Student: How can a nanobody grip a site that mixes greasy side chains with charged ones? The target is a DUF1488 family protein from Aquabacterium sp.

Target: MSFEPYFHDASATVRFWVPSGESGIGAMIGSEILTYCFRGRGDEGEPMKVYTAHRDQIHEAVLKRMAAGAREPVILKRHDLGIVGA

Starting nanobody: QVQLVESGGGSVQAGGSLRLSCAASGSTDSIYAMAWFRQAPGKGREGVAVISRSPYYADAVKGRFTISQDNAKNTLYLQMNSLKPEDTAMYYCAALDFPFFRNDNLDEDIFDYWGQGTQVTVSS

Structure prediction before any mutation:
């Protein structure tokens, strides 16, 4: 099953699906976190482009949250990405 | 866009009951889950109950509160029985516009739409 990531305007989040074996995990990341943690510039600051450029790191953060007991959907927070003083 | 409007708050004596309502309007077909949150003075906002296919409750309210919905009227309810002074708070309705949800998730940060709240005051 595939699920295309998208930008949800009302919440200003990128919403996506992280594959995990034959299943997956619904997740969200705020555009402000994408800008802050990944230092987007020009059109590289566009949330969907930033998400795509850092997909592997973002997906690993979701998996780490799930291993720590988080529930779906996982909303990533600044601390989950380790860029801020990790 | 979804708008949520709570009603039914008020003042009651400990042991009393209240029923909260939350009317949803707008693009309600996209709502996957709805929830009640509450915030006591000087405290953070906490989850009370959430419903999608089935309900889930915070431990502090299990057995006393019942969440339900009337999909024909786009209305969420919270029946609050055996009220205690510690239930005093502003109660908020919230809705999630995302199809991937586990029942036991009361993280306020996932919810997309919020009402302005209705005050519940329980005197001893």
């Amino acid at each position: 099953m595939s699920f295309e990531p998208y930008f949800h305007d009302a919440s200003a989040t990128v919403r996506f699906w992280v594959p995990s074996g034959e299943s997956g995990i619904g997740a969200m990341i705020g555009s402000e976190i994408l800008t802050y943690c990944f230092r987007g510039r020009g059109d590289e600051g566009e949330p969907m482009k930033v998400y795509t450029a850092h997909r592997d790191q973002i997906h690993e953060a979701v998996l780490k949250r799930m291993a720590a007991g988080a529930r779906e959907p996982v909303i990533l927070k600044r601390h989950d990405l380790g860029i801020v003083g990790a | 866009q979804v708008q949520l409007v709570e009603s039914g708050g008020g003042s009651v004596q400990a042991g009393g009951s209240l029923r909260l309502s939350c009317a949803a309007s707008g693009s309600t077909d996209s709502i996957y889950a709805m929830a009640w949150f509450r915030q006591a003075p000087g405290k953070g906002r906490e989850g009370v109950a959430v419903i999608s296919r089935s309900p889930y409750y915070a431990d502090a309210v299990k057995g006393r509160f019942t969440i339900s919905q009337d999909n024909a009227k786009n209305t969420l309810y919270l029946q609050m029985n055996s009220l205690k002074p510690e239930d005093t708070a502003m109660y908020y309705c919230a809705a999630l516009d995302f199809p991937f949800f586990r029942n036991d998730n009361l993280d306020e940060d996932i919810f997309d739409y919020w009402g302005q709240g209705t005050q519940v005051t329980v005197s001893s």

Tutor: It has to cover the nonpolar surface while giving nearby charges suitable partners. Here the binder's CDR3 loop meets the target's strands, loops and a bit of helix, with residues numbered sequentially along each chain. Every structure and binding effect we discuss is a computed estimate, not a measurement.

Student: Is the D104L mutant predicted to bind more strongly than the starting design?

Tutor: No, it appears to bind far more weakly. Binder D104 forms a salt bridge with target R71, whereas leucine manages only a backbone hydrogen bond. Binder F100 also loses target W17, G26 and E72. New contacts elsewhere apparently cannot compensate.

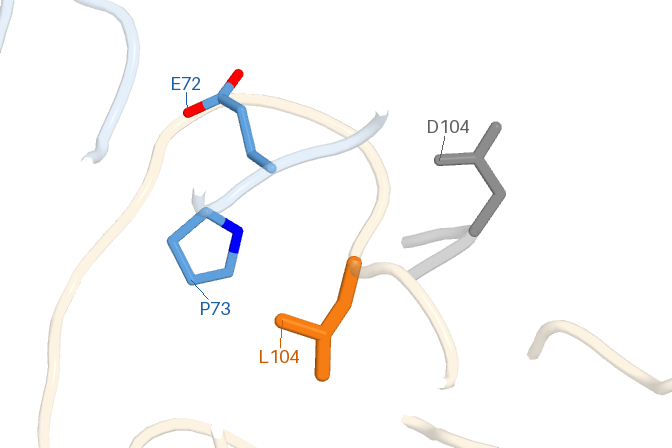
D104L near target E72 and P73, with the old side chain gray, the new one orange and target residues blue. Only one of the repeated predictions is pictured each time, with dashes for its possible hydrogen bonds; the text goes by what most predictions agree on, which may be fewer bonds.

Student: Should F98G with N105H and I110N count as a gain?

Tutor: No, predicted binding falls sharply. Binder F98 lies against target F3, R15, G26, A27, M28 and P73, N105 hydrogen-bonds to the target backbone at R71 to P73, and I110 touches target P73 and I75. The mutant has no reliable placement. Lost nonpolar bulk is a plausible cause, but no single replacement can be blamed.

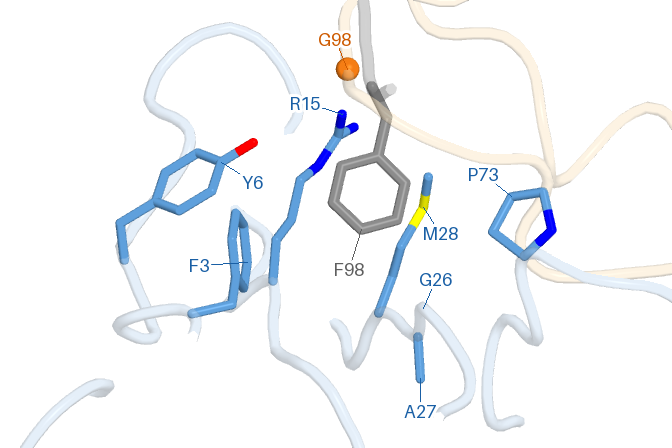
F98G beside target F3, R15, M28 and P73.

Student: How does binding shift with F98T, D109N and I110D?

Tutor: It is predicted to shift far downward, with no dependable binding position. Two hydrophobic side chains become polar, and binder D109 gives up the charge that pairs with target K77. Any of these could contribute.

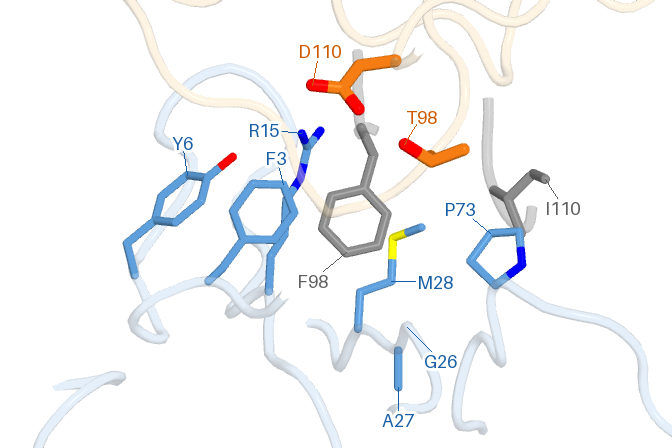
F98T and I110D with target F3, R15, M28 and P73.

Student: Is Y113N expected to bind more strongly?

Tutor: No, more weakly. Binder Y113 rests against A10 in a target helix, while the smaller asparagine makes no lasting contact. Binder D97 also trades its backbone hydrogen bond with target R15 for a salt bridge. The ring probably supplies useful cover at this edge.

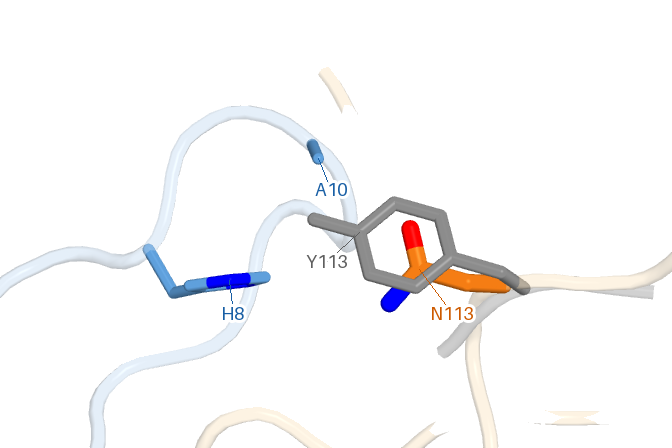
Y113N near target H8 and A10.

Student: Is I110F a gain-of-binding mutant?

Tutor: No, it suffers a large predicted loss. Isoleucine fits against target P73 and I75, but with phenylalanine the complex has no convincing arrangement. Both are hydrophobic, so shape or size likely matters.

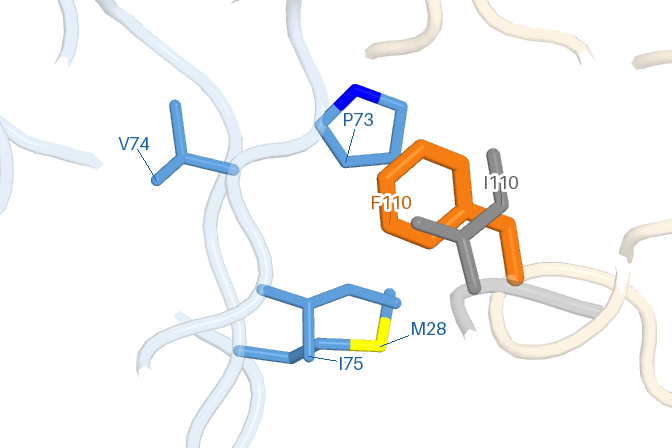
I110F beside target M28, P73 and I75.

Student: Which way does F98W move binding?

Tutor: Far downward, by prediction. Phenylalanine nestles between the target's strand residues and P73, whereas the tryptophan mutant finds no settled position. The larger ring may not fit.

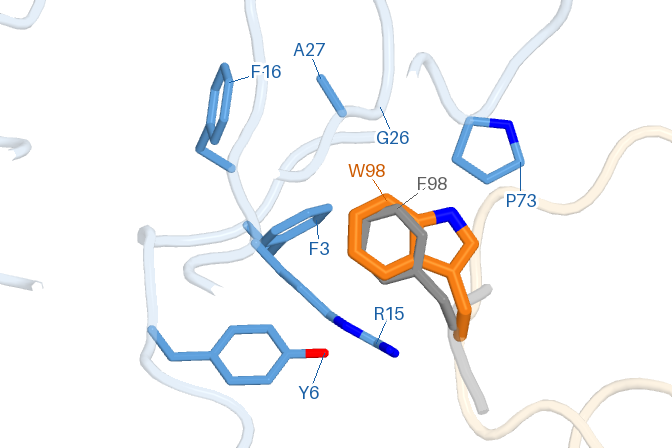
F98W among target F3, R15, A27 and P73.

Student: Is D97E predicted to bind more strongly?

Tutor: Yes, and it becomes the current lead. Like aspartate, glutamate hydrogen-bonds to target H8 and keeps a backbone hydrogen bond with target R15. Its extra reach might ease the geometry, though the contacts show no clear cause.

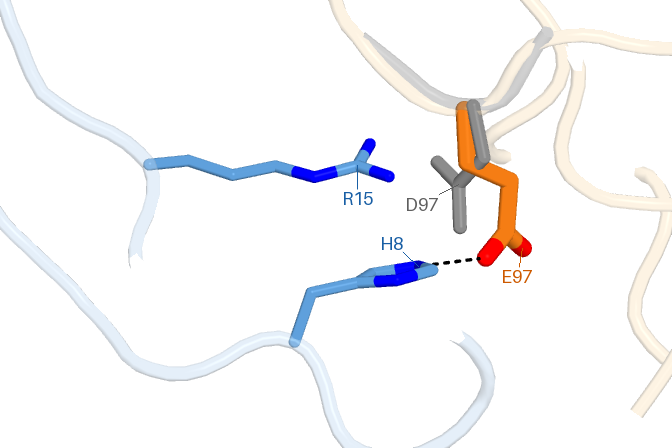
D97E with target H8 and R15.

Student: Does adding D112F to that lead bring a gain?

Tutor: No, modelled binding drops steeply. Binder D112 leans on target H8 and forms a salt bridge with target R15. Phenylalanine cannot pair with that charge, which may be why the mutant has no reliable placement.

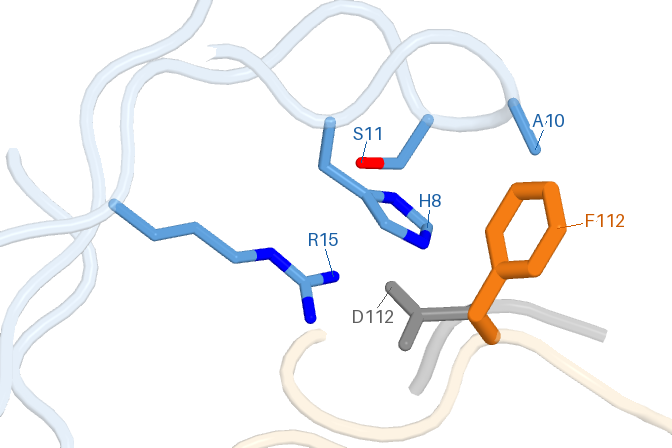
D112F near target H8, A10, S11 and R15.

Student: What shift comes with F98L, I110L and Y113D?

Tutor: A large predicted decline, with no trustworthy arrangement of the complex. The binder loses the ring beside target M28, the isoleucine against target I75 and the ring over target A10. Their separate costs cannot be read from this mutant.

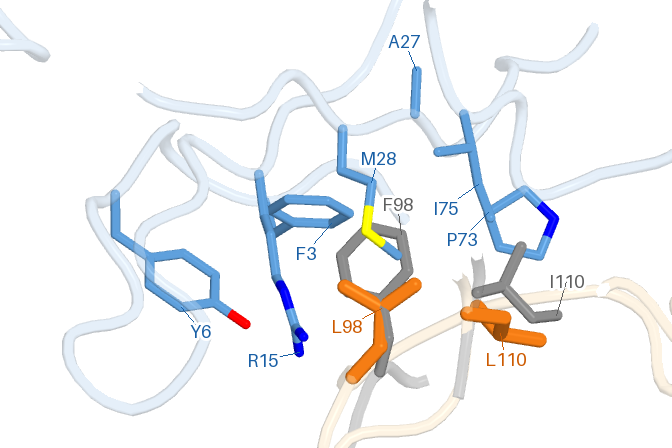
F98L and I110L with target R15, M28, P73 and I75.

Student: Is I110L alone expected to strengthen binding?

Tutor: No, it appears weaker than the current lead. Leucine keeps target P73 but loses I75, and binder F101 slips off P73. Together with I110F, this suggests that isoleucine's branching near the backbone suits the spot.

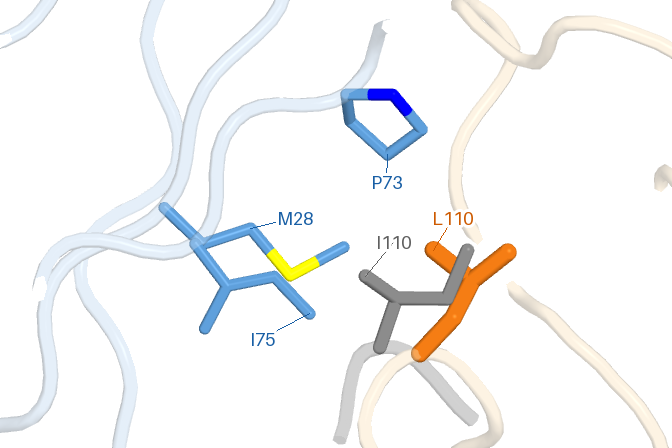
I110L beside target M28, P73 and I75.

Student: Should N103G be considered a gain?

Tutor: Yes, it gains predicted binding and joins D97E in the current lead. Neither asparagine nor glycine steadily touches the target, so contacts don't explain it. Glycine may let CDR3 bend more comfortably.

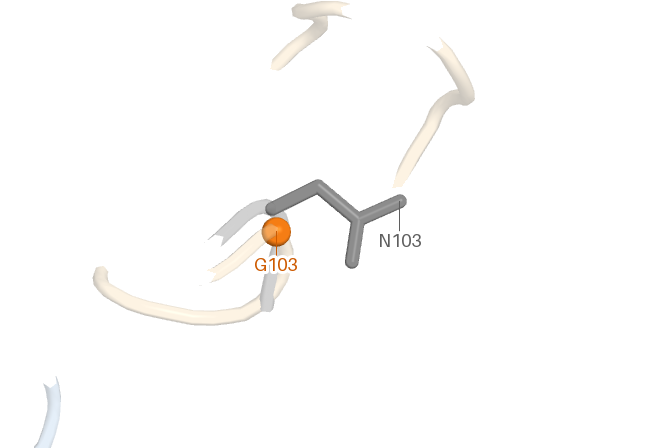
N103G, with no target residue close enough to draw.

Student: How does binding shift with D112H?

Tutor: Far downward in the prediction. Histidine touches target A10 and S11 and hydrogen-bonds to the A10 backbone, but abandons target H8 and the R15 salt bridge. As with D112F, the missing negative charge is the likely cost.

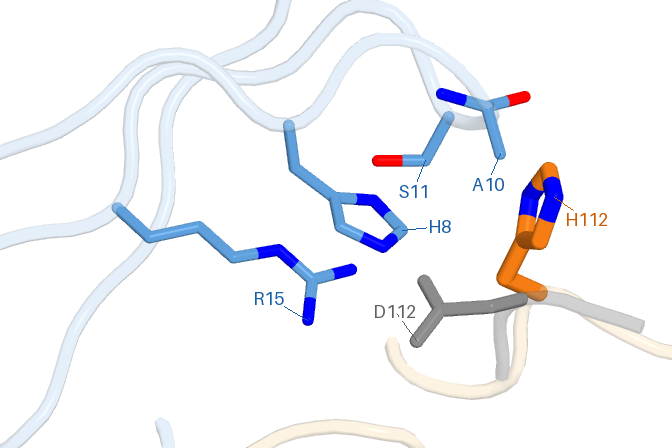
D112H near target H8, A10, S11 and R15.

Student: Is the mutant with Y32D, R53S and D109E predicted to bind more strongly?

Tutor: Yes, and all three enter the current lead. Binder positions 32 in CDR1 and 53 in CDR2 have no steady target contact before or after. E109 keeps the salt bridge to target K77 but leaves I75. Binder P99 gains target F3 and Y6, and D104 adds a backbone hydrogen bond to target R71, while F100 and R102 lose some contacts. The more negative binder may suit this arginine-bearing site, but no replacement earns the credit alone.

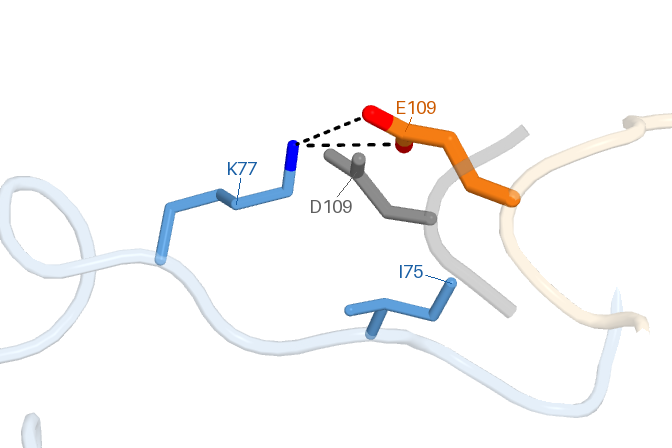
D109E with target I75 and K77.

Student: Does P99V count as a gain?

Tutor: No, it is expected to lose binding. Proline sits against target F3, Y6 and W17, and valine retains only F3. Proline's ring probably both fits these aromatics and steadies the loop.

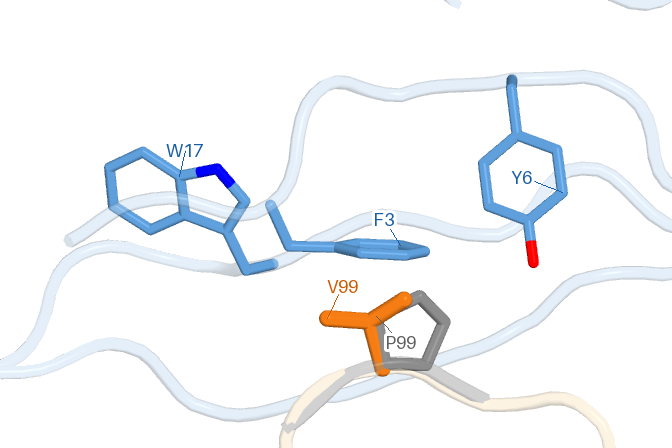
P99V beside target F3, Y6 and W17.

Student: Does binding shift with F100Q?

Tutor: Not appreciably in the prediction, so the current lead stays. Phenylalanine contacts target F3 and W17, while glutamine only grazes those and target M1 and S2. This ring seems to contribute little.

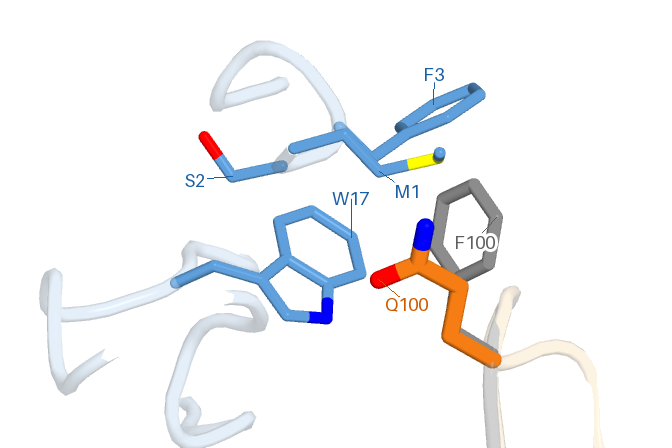
F100Q near target M1, S2, F3 and W17.

Student: Is F98Y predicted to bind more strongly?

Tutor: No, far more weakly. Tyrosine hydrogen-bonds to the target backbone at F16 and A27 and picks up F3, but loses contact with W17 and A27's surface, and binder P99 loses target F3 and Y6. Accommodating the hydroxyl seems to disturb the surrounding fit.

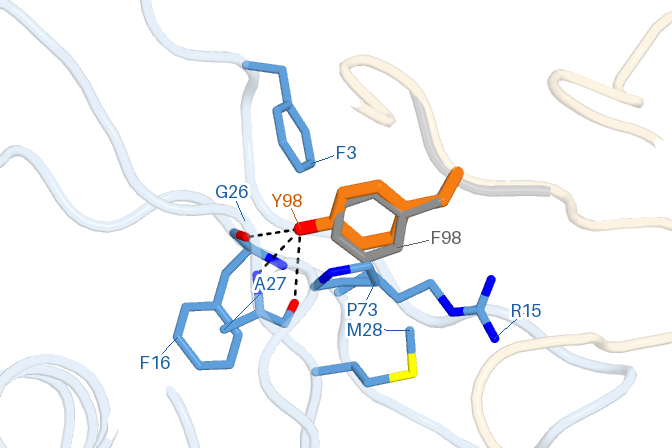
F98Y among target F16, A27, M28 and P73.

Student: Which design is best overall?

Tutor: The one carrying Y32D, R53S, D97E, N103G and D109E. It is predicted to bind far better than the start, with a confidently modelled interface.

Final nanobody: QVQLVESGGGSVQAGGSLRLSCAASGSTDSIDAMAWFRQAPGKGREGVAVISSSPYYADAVKGRFTISQDNAKNTLYLQMNSLKPEDTAMYYCAALEFPFFRGDNLDEEIFDYWGQGTQVTVSS

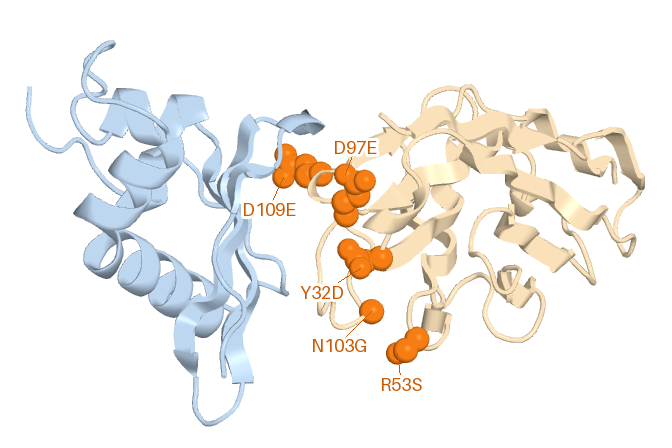
The final complex, with the target pale blue, the binder pale orange and side chains that differ from the start as orange spheres.

Student: So what does this target want from a binder?

Tutor: The predictions favor a closely fitted hydrophobic center: binder F98 against target W17, M28 and P73, P99 against the target's aromatics, and I110 across target P73 and I75. Around it they favor acidic side chains, with E97 at target H8, D112 at R15, D104 at R71 and E109 at K77, though that last pairing is never tested alone. Binder Y113 helps cover target A10, glycine suits position 103, and position 100 tolerates glutamine. They argue against removing the charge at 104 or 112, and against enlarging or reshaping the central side chains, even with close chemical relatives.